The surface this binder has to cover is awkward because it mixes two kinds of chemistry at close quarters. Greasy side chains on neighboring strands sit among arginines, and acidic residues lie close to those arginines. A good partner must bury oil against oil while placing each charge beside its opposite, and a side chain that suits one patch may offend the next. The target is the anti-proliferative protein domain-containing protein from Caenorhabditis, and the binder is a nanobody. Both are numbered sequentially along the chains shown here.

Target sequence: MFLEVQETVRFLASFMYGRIPRSRVKAFCAHLSSLLSEAIDEKQTVERFDLIVFADGKSDEAIVQAARRAYVHLTELQECMNNGLIMEITDGRVRALTPFSAQIVFPKTANPMEFEKLRIH

Starting binder sequence: QVQLVESGGGLVQAGGSLRLSCAASGYTSGIESMGWFRQAPGKEREGVAAMFYHVNVALYADSVKGRFTISRDKGKNTVYLQMDSLKPEDTATYYCAADYVDRGGREKRQWGQGTQVTVSS

Modelled complex:
């Protein structure tokens, strides 16, 4: 799941640019990529990894540790993620889940999610 | 197919409470999340709250955080929306929604028929 991790991290970083200094965003991305790869390898029996990002008063430890190691204040990071979200990481696909929608983050060229089309109706 | 039955709507004074329920039946093994949307006259349907089953985590719209709580009865595929501190602005038709994967592996959303919530001054 190398590409899936990279795309997850890139997607989360997109909320941080313009609010958090670029050098800290880059450090956060590097640390998060490493921590996610390790966490996914430890869960070899599951084909799905769900990353909780400031949702329901919870965040995955990988988010918290990446922020700490990159000297990013958790309150600033949480403000970037406003409503919180869940990243669904599977082999060949990454989705971002919100109360309003599910967005396909990877693969980028895939047809828009069936979920979004049904939501409009 | 998934079938959704809502209940619990009604008329309540500002500051009051209501509890909505939504029971899923039929093809329920593919359900990945259940939640609530609302639509006021002249406005677009908006997401209110969702419960994501794989992580047992809720996400909320900003306008209802701290006032509304989504919960579920896993054994019955039923979700509840506890609505406290109701405001006239919460007046809307509330729709239950279930996001599921059908037997062909396609991602779908099923809607309930809606229940009216009216909050008077």
């Amino acid at each position: 799941m190398f590409l899936e991790v990279q795309e997850t991290v890139r997607f989360l970083a997109s909320f941080m640019y313009g609010r958090i200094p670029r050098s800290r965003v880059k450090a956060f991305c590097a640390h998060l990529s490493s921590l996610l790869s390790e966490a996914i390898d430890e869960k070899q029996t599951v084909e799905r990894f769900d990353l909780i990002v400031f949702a329901d008063g919870k965040s995955d430890e990988a988010i918290v540790q990446a922020a700490r190691r990159a000297y990013v204040h958790l309150t600033e990071l949480q403000e970037c993620m406003n409503n919180g979200l869940i990243m669904e990481i599977t082999d060949g696909r990454v989705r971002a889940l919100t109360p309003f929608s599910a967005q396909i983050v990877f693969p980028k060229t895939a047809n828009p999610m069936e979920f979004e089309k049904l939501r409009i109706h | 197919q998934v079938q959704l039955v809502e209940s619990g709507g009604g008329l309540v004074q500002a500051g009051g409470s209501l509890r909505l329920s939504c029971a899923a039946s039929g093809y329920t093994s593919g359900i990945e999340s259940m939640g609530w949307f609302r639509q006021a006259p002249g406005k677009e349907r908006e997401g209110v709250a969702a419960m994501f089953y794989h992580v047992n985590v809720a996400l909320y719209a900003d306008s209802v955080k701290g006032r509304f709580t989504i919960s579920r009865d896993k054994g019955k595929n039923t979700v509840y929306l506890q609505m406290d501190s109701l405001k006239p602005e919460d007046t809307a038709t509330y729709y239950c929604a279930a996001d599921y994967v059908d037997r062909g592996g396609r991602e779908k959303r099923q809607w309930g028929q809606g229940t009216q919530v009216t909050v008077s001054s």

Every structure and outcome below is computed, not measured: each reported effect rests on how a structure prediction model scores the interface.

In the starting model, binder L59 and F52, both in CDR2, cover the greasy patch around target I86 and L97. Binder E107 in CDR3 pairs with target R93 and R95. Binder E32 in CDR1 also pairs with R95, but sits close to target E88, which carries the same charge. Binder H54 in CDR2 hydrogen-bonds to target R48.

Trial 1 combines F52Y + H54R + K108V, two changes in CDR2 and one in CDR3. Following F52Y + H54R + K108V, this binder is predicted to bind the target about as strongly as before. Y52 keeps the contacts with target I86 and L97 and adds a hydrogen bond to the backbone of T98. R54 gains a salt bridge with target D50 but lies near R48, a like charge, which may offset the benefit. V108 makes only slight contact with target H121, where K108 had no steady partner. The starting sequence remains the parent sequence.

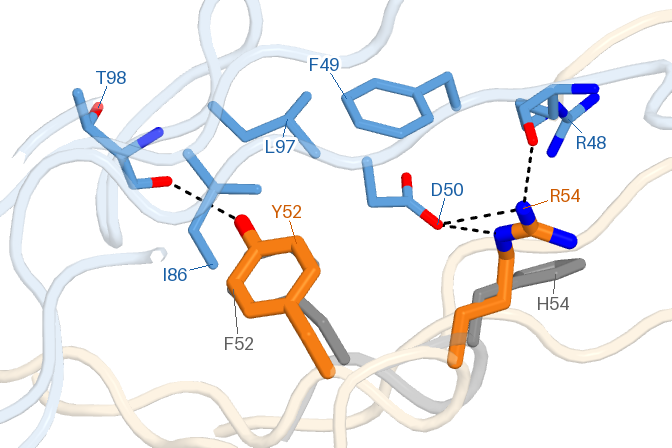
Close-up of F52Y and H54R near target residues R48, D50, I86, L97 and T98, with the old side chains gray, the new ones orange and the target's residues blue. Dashes in these pictures mark polar contacts in a single prediction; a bond that most other predictions lack is treated as absent in the text.

Trial 2 makes one change in CDR1, E32N. Honestly, the E32N mutant looks like an improvement, as far as the prediction goes. E32 has a salt bridge with target R95 but also faces the like charge of E88; N32 has no steady contact with the target at all. Relief from the repulsion by E88 probably outweighs the lost salt bridge. E32N joins the parent sequence.

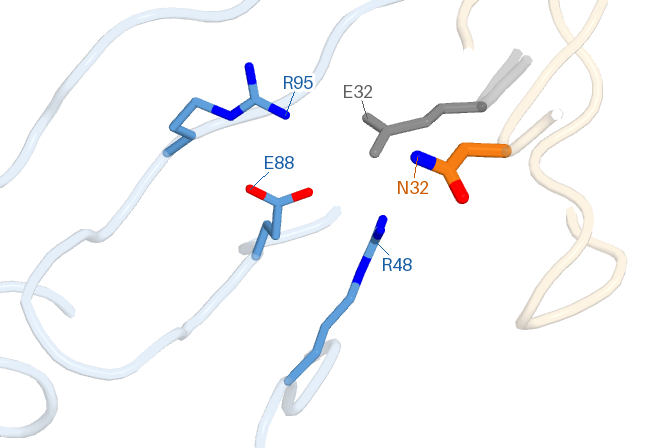
Close-up of E32N near target residues R48, E88 and R95.

Trial 3 turns to CDR3 with E107D, which keeps the negative charge on a shorter side chain. The predicted effect of E107D on binding is negative. E107 forms salt bridges with both target R93 and R95, while D107 keeps only the one with R93. The shorter acid probably cannot serve both arginines. E107 stays in the parent sequence.

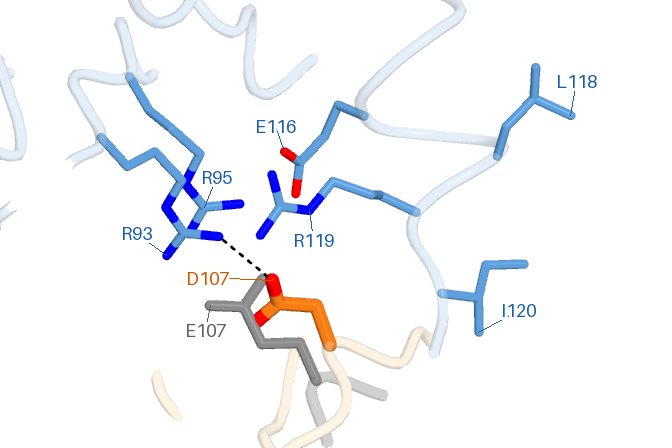
Close-up of E107D near target residues R93, R95 and I120.

Trial 4 tests H54F in CDR2. Following H54F, this binder is expected to bind the target about as strongly as before. H54 hydrogen-bonds to target R48 and D50 and lies against both; F54 still lies against both but loses the hydrogen bonds. The surviving contact may make up for the lost polarity. H54 stays in the parent sequence.

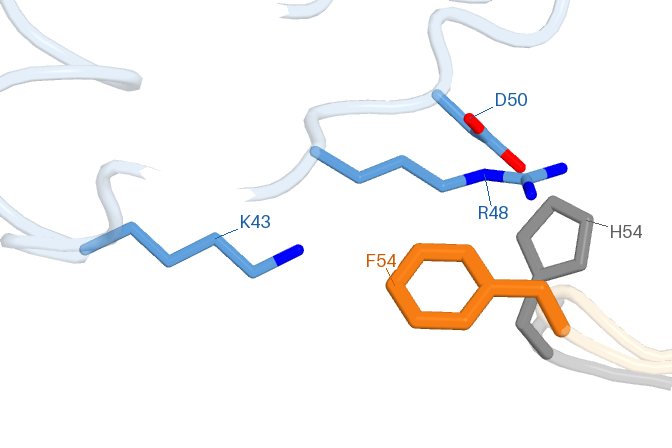
Close-up of H54F near target residues R48 and D50.

Trial 5 makes three changes in CDR2, F52H + H54R + A58G. Honestly, the F52H + H54R + A58G mutant looks like an improvement in the model. H52 makes only light contact with target L97, where F52 covered I86 and L97. R54 gains a salt bridge with D50 despite its like-charged neighbor R48, and G58 keeps the backbone hydrogen bond to D56. Elsewhere, E107 loses its salt bridge with R95. The new pairing with D50 may help, but the three changes come together, so none can be credited alone. All three join the parent sequence.

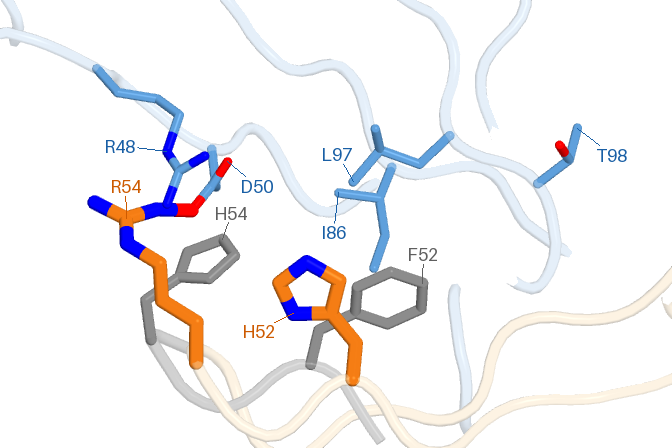
Close-up of F52H and H54R near target residues R48, D50, I86 and L97.

Trial 6 changes a CDR3 acid with D99E, keeping the charge but lengthening the side chain. The modelled effect of D99E on binding is negative. D99 rests against target F100; E99 only brushes R95, and the whole binder shifts. H52 gains contacts with I86 and E88, but binder A50 and A97 lose theirs with F100. The extra length probably fits poorly here. D99 stays in the parent sequence.

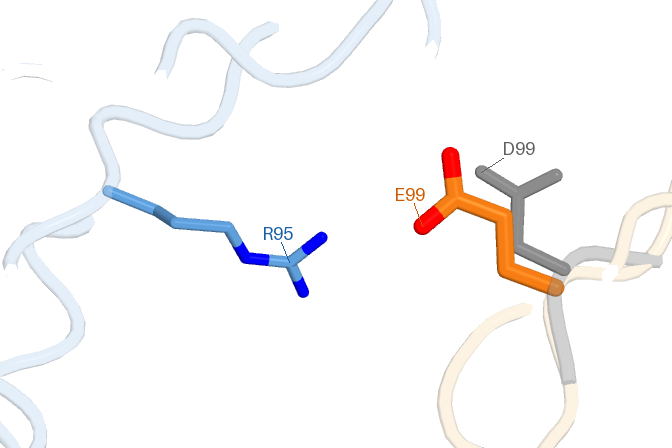
Close-up of D99E near target residue R95, with the old binder laid onto the new pose.

Trial 7 puts a bulky greasy residue in CDR1 with S33I. Following S33I, this binder is predicted to bind the target more weakly. S33 touches target F100 only lightly, while I33 gains a contact with L97. Yet the binder shifts, and F37 and A50 both lose contact with F100. The added bulk may cost more than its own contact returns. S33 stays in the parent sequence.

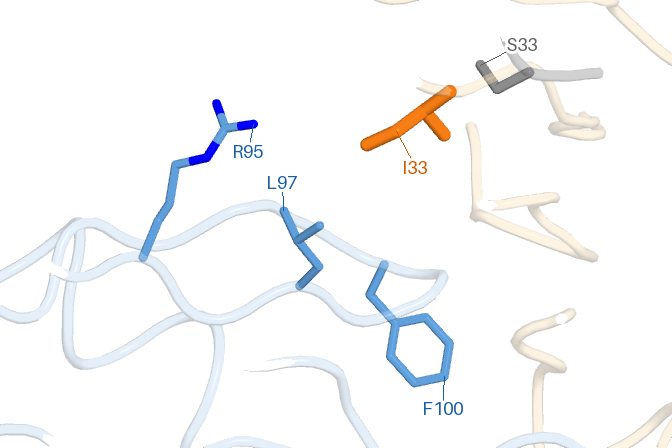
Close-up of S33I near target residues R95, L97 and F100.

Trial 8 makes the change G35N, also in CDR1, replacing the smallest residue with a larger polar one. Honestly, the G35N mutant looks like a step backward in the prediction. G35 lightly touches target F100, and N35 lightly touches L97. As the binder shifts, A50 loses P99 and F100, and G58 loses its backbone hydrogen bond to D56. There is probably little room for a side chain at this position. G35 stays in the parent sequence.

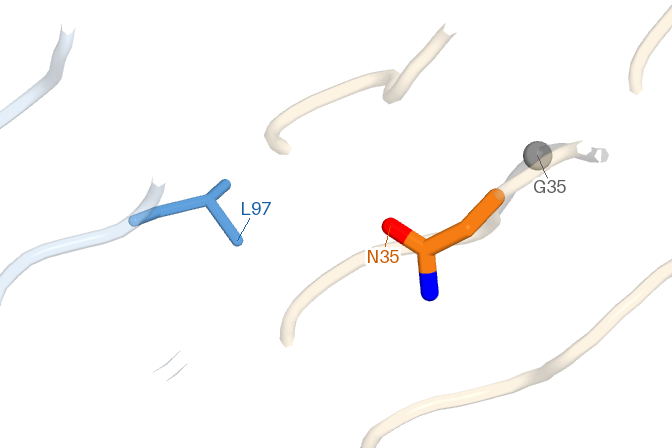
Close-up of G35N near target residue L97, with the old binder laid onto the new pose.

Trial 9 replaces a central CDR2 leucine with an aromatic ring, L59F. The predicted effect of L59F on binding is negative. F59 gains target A55, G84 and L85, but gives up L97 and T98, which L59 covers. The binder shifts, and A97 and D99 lose contact with F100. The ring is greasy too, so its size and shape are the likelier problem. L59 stays in the parent sequence.

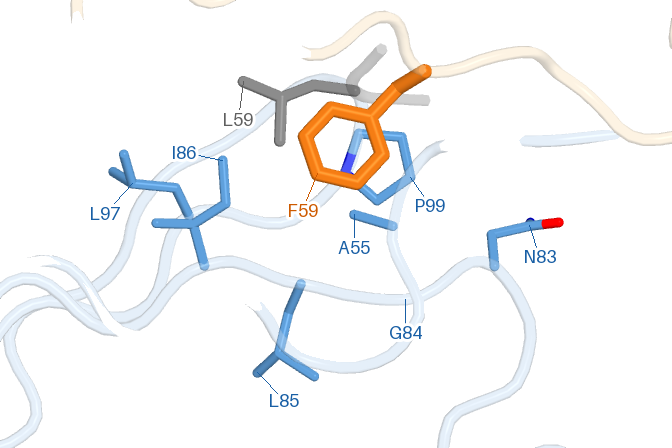
Close-up of L59F near target residues A55, L85, I86, L97 and P99.

Trial 10 swaps a charged CDR3 residue for a greasy one, R109I. Following R109I, this binder is predicted to bind the target more strongly. R109 hydrogen-bonds to the backbone of target F100 and rests on its side chain; I109 instead makes light contact with L118, R119 and I120. The binder shifts, so that S33 meets L97 and F37 meets I120. A greasy side chain plausibly suits L118 and I120 better than a charged one. R109I joins the parent sequence.

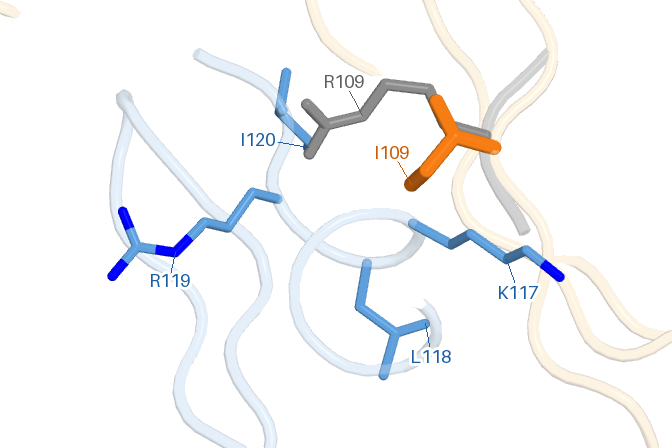
Close-up of R109I near target residues L118, R119 and I120, with the old binder laid onto the new pose.

Trial 11 returns to CDR3 with D99N, which removes a charge at almost constant size. Honestly, the D99N mutant looks like a large step backward in the model. In the current parent sequence, D99 forms a salt bridge with target R95 and rests on A102; N99 loses both and meets I120 instead. Losing the charge opposite R95 is the likeliest cause. D99 stays in the parent sequence.

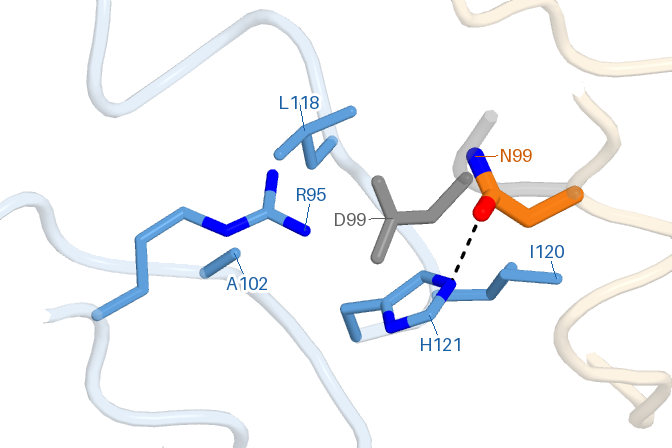
Close-up of D99N near target residues R95, A102 and I120.

Trial 12 places an acid in CDR1 with S33D. The predicted effect of S33D on binding is strongly negative. D33 keeps the contact with target L97 and gains a salt bridge with R95, but comes close to the like charge of E88. That repulsion may outweigh the new pairing, much as it seems to for E32. S33 stays in the parent sequence.

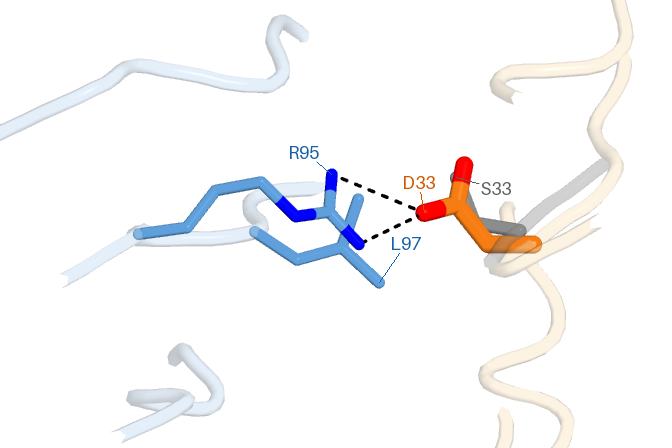
Close-up of S33D near target residues R95 and L97.

Trial 13 goes back to the central CDR2 leucine with L59Y. Following L59Y, this binder is predicted to bind the target far more weakly. L59 touches seven target residues, from A55 to P99, but the model settles on no reliable placement for the Y59 version, so its contacts cannot be compared. A ring with a polar group probably suits this greasy pocket poorly. L59 stays in the parent sequence.

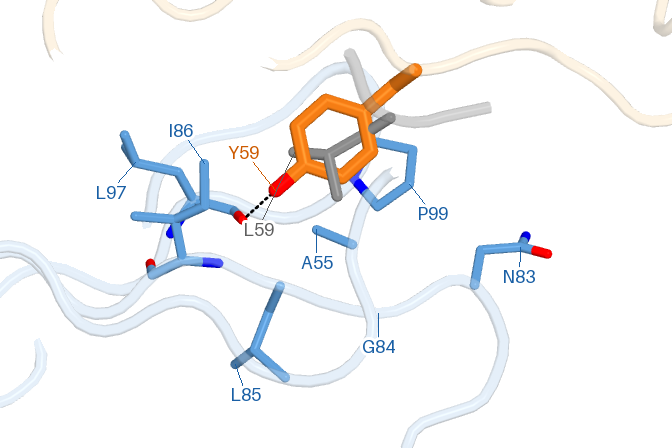
Close-up of L59Y near target residues A55, L85, I86, L97 and P99.

Trial 14 makes a near-equal swap in CDR2, V55T. Honestly, the V55T mutant looks like an improvement by the computed score. T55 holds the same contacts as V55, with target D50 and I52. Nearby, V57 gains I52, while Y60 loses a backbone hydrogen bond to N83. The more polar side chain may sit more comfortably beside D50, though the contacts alone don't settle it. V55T joins the parent sequence.

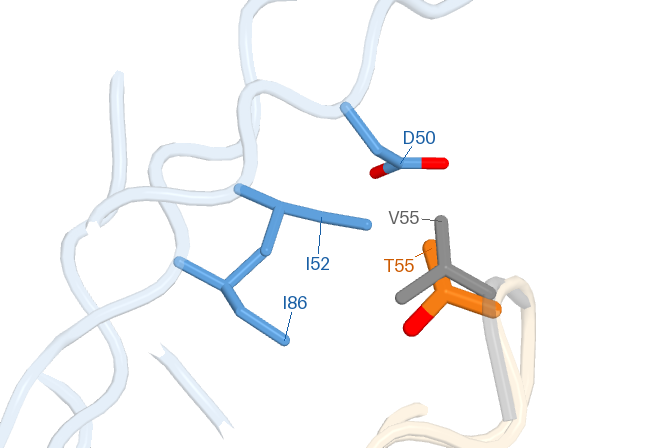
Close-up of V55T near target residues D50, I52 and I86.

Trial 15 adds a negative charge in CDR1 with S29D. The predicted effect of S29D on binding is neutral. Neither S29 nor D29 has a steady contact with the target, which probably explains the result; the only loss is R45's contact with I120. S29 stays in the parent sequence.

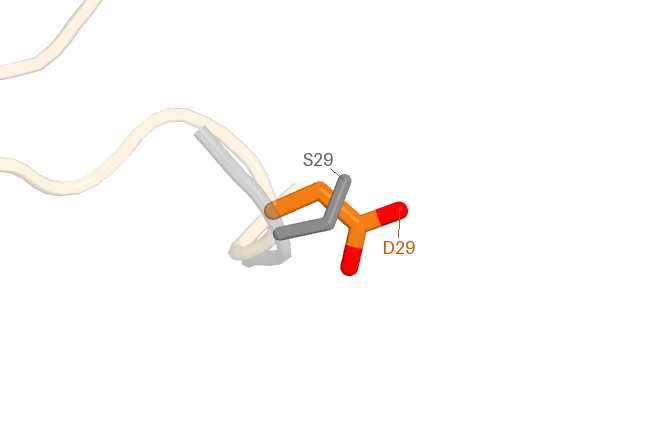
Close-up of S29D, with no target residue close enough to be drawn.

Trial 16 tests H52Y in CDR2. Following H52Y, this binder is predicted to bind the target far more weakly. H52 touches target D50, I86, E88 and L97 and hydrogen-bonds to E88. The Y52 version has no placement the model trusts, so the contacts cannot explain the drop; the larger side chain may not fit. H52 stays in the parent sequence.

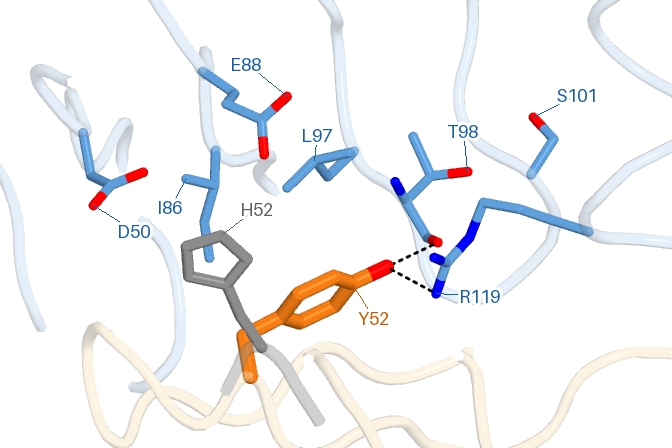
Close-up of H52Y near target residues D50, I86, E88 and L97.

The best design is therefore the starting binder with E32N + F52H + H54R + V55T + A58G + R109I. It is predicted to bind far more strongly than the start, and its modelled interface is confident.

Final binder sequence: QVQLVESGGGLVQAGGSLRLSCAASGYTSGINSMGWFRQAPGKEREGVAAMHYRTNVGLYADSVKGRFTISRDKGKNTVYLQMDSLKPEDTATYYCAADYVDRGGREKIQWGQGTQVTVSS

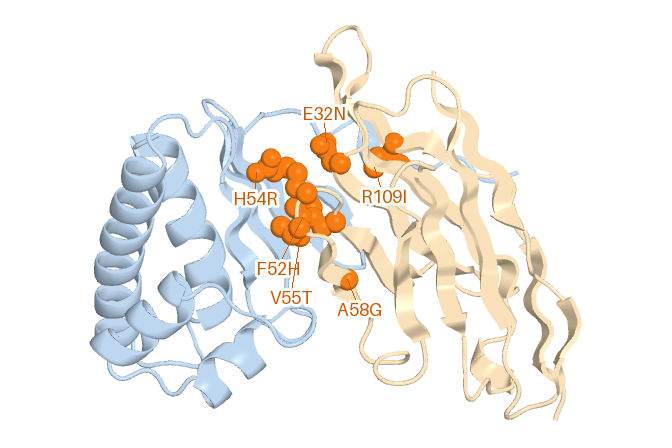
The whole final complex, with the target in pale blue, the binder in pale orange and the side chains that differ from the start as orange spheres.

For this target, the predictions favor a greasy core ringed by well-placed charges. Position 59 carries the core and favors leucine: both aromatic replacements are predicted to weaken binding, tyrosine severely. In CDR3, position 99 favors aspartate, since both a longer acid and an uncharged match of similar size do worse, and position 107 favors glutamate over aspartate, facing R93. Position 109 favors isoleucine over arginine, near L118 and I120.

CDR1 calls for restraint. Near E88, the predictions disfavor an acid at 32 or 33, even one that can reach R95. Position 33 favors small serine over isoleucine as well, and position 35 favors glycine over asparagine.

CDR2 needs more caution. Threonine is favored over valine at 55. Histidine at 52 arrives in a favorable trio, so its own share is unknown; tyrosine there is neutral in an early combination but strongly disfavored alone in the later parent sequence. Position 54 looks tolerant: phenylalanine is neutral, and arginine, which pairs with D50, appears in one neutral and one favorable combination. Glycine at 58 is likewise untested alone. What to avoid, above all, is bulk where the fit is tight, an acid beside E88, and the loss of the negative charge that answers R95.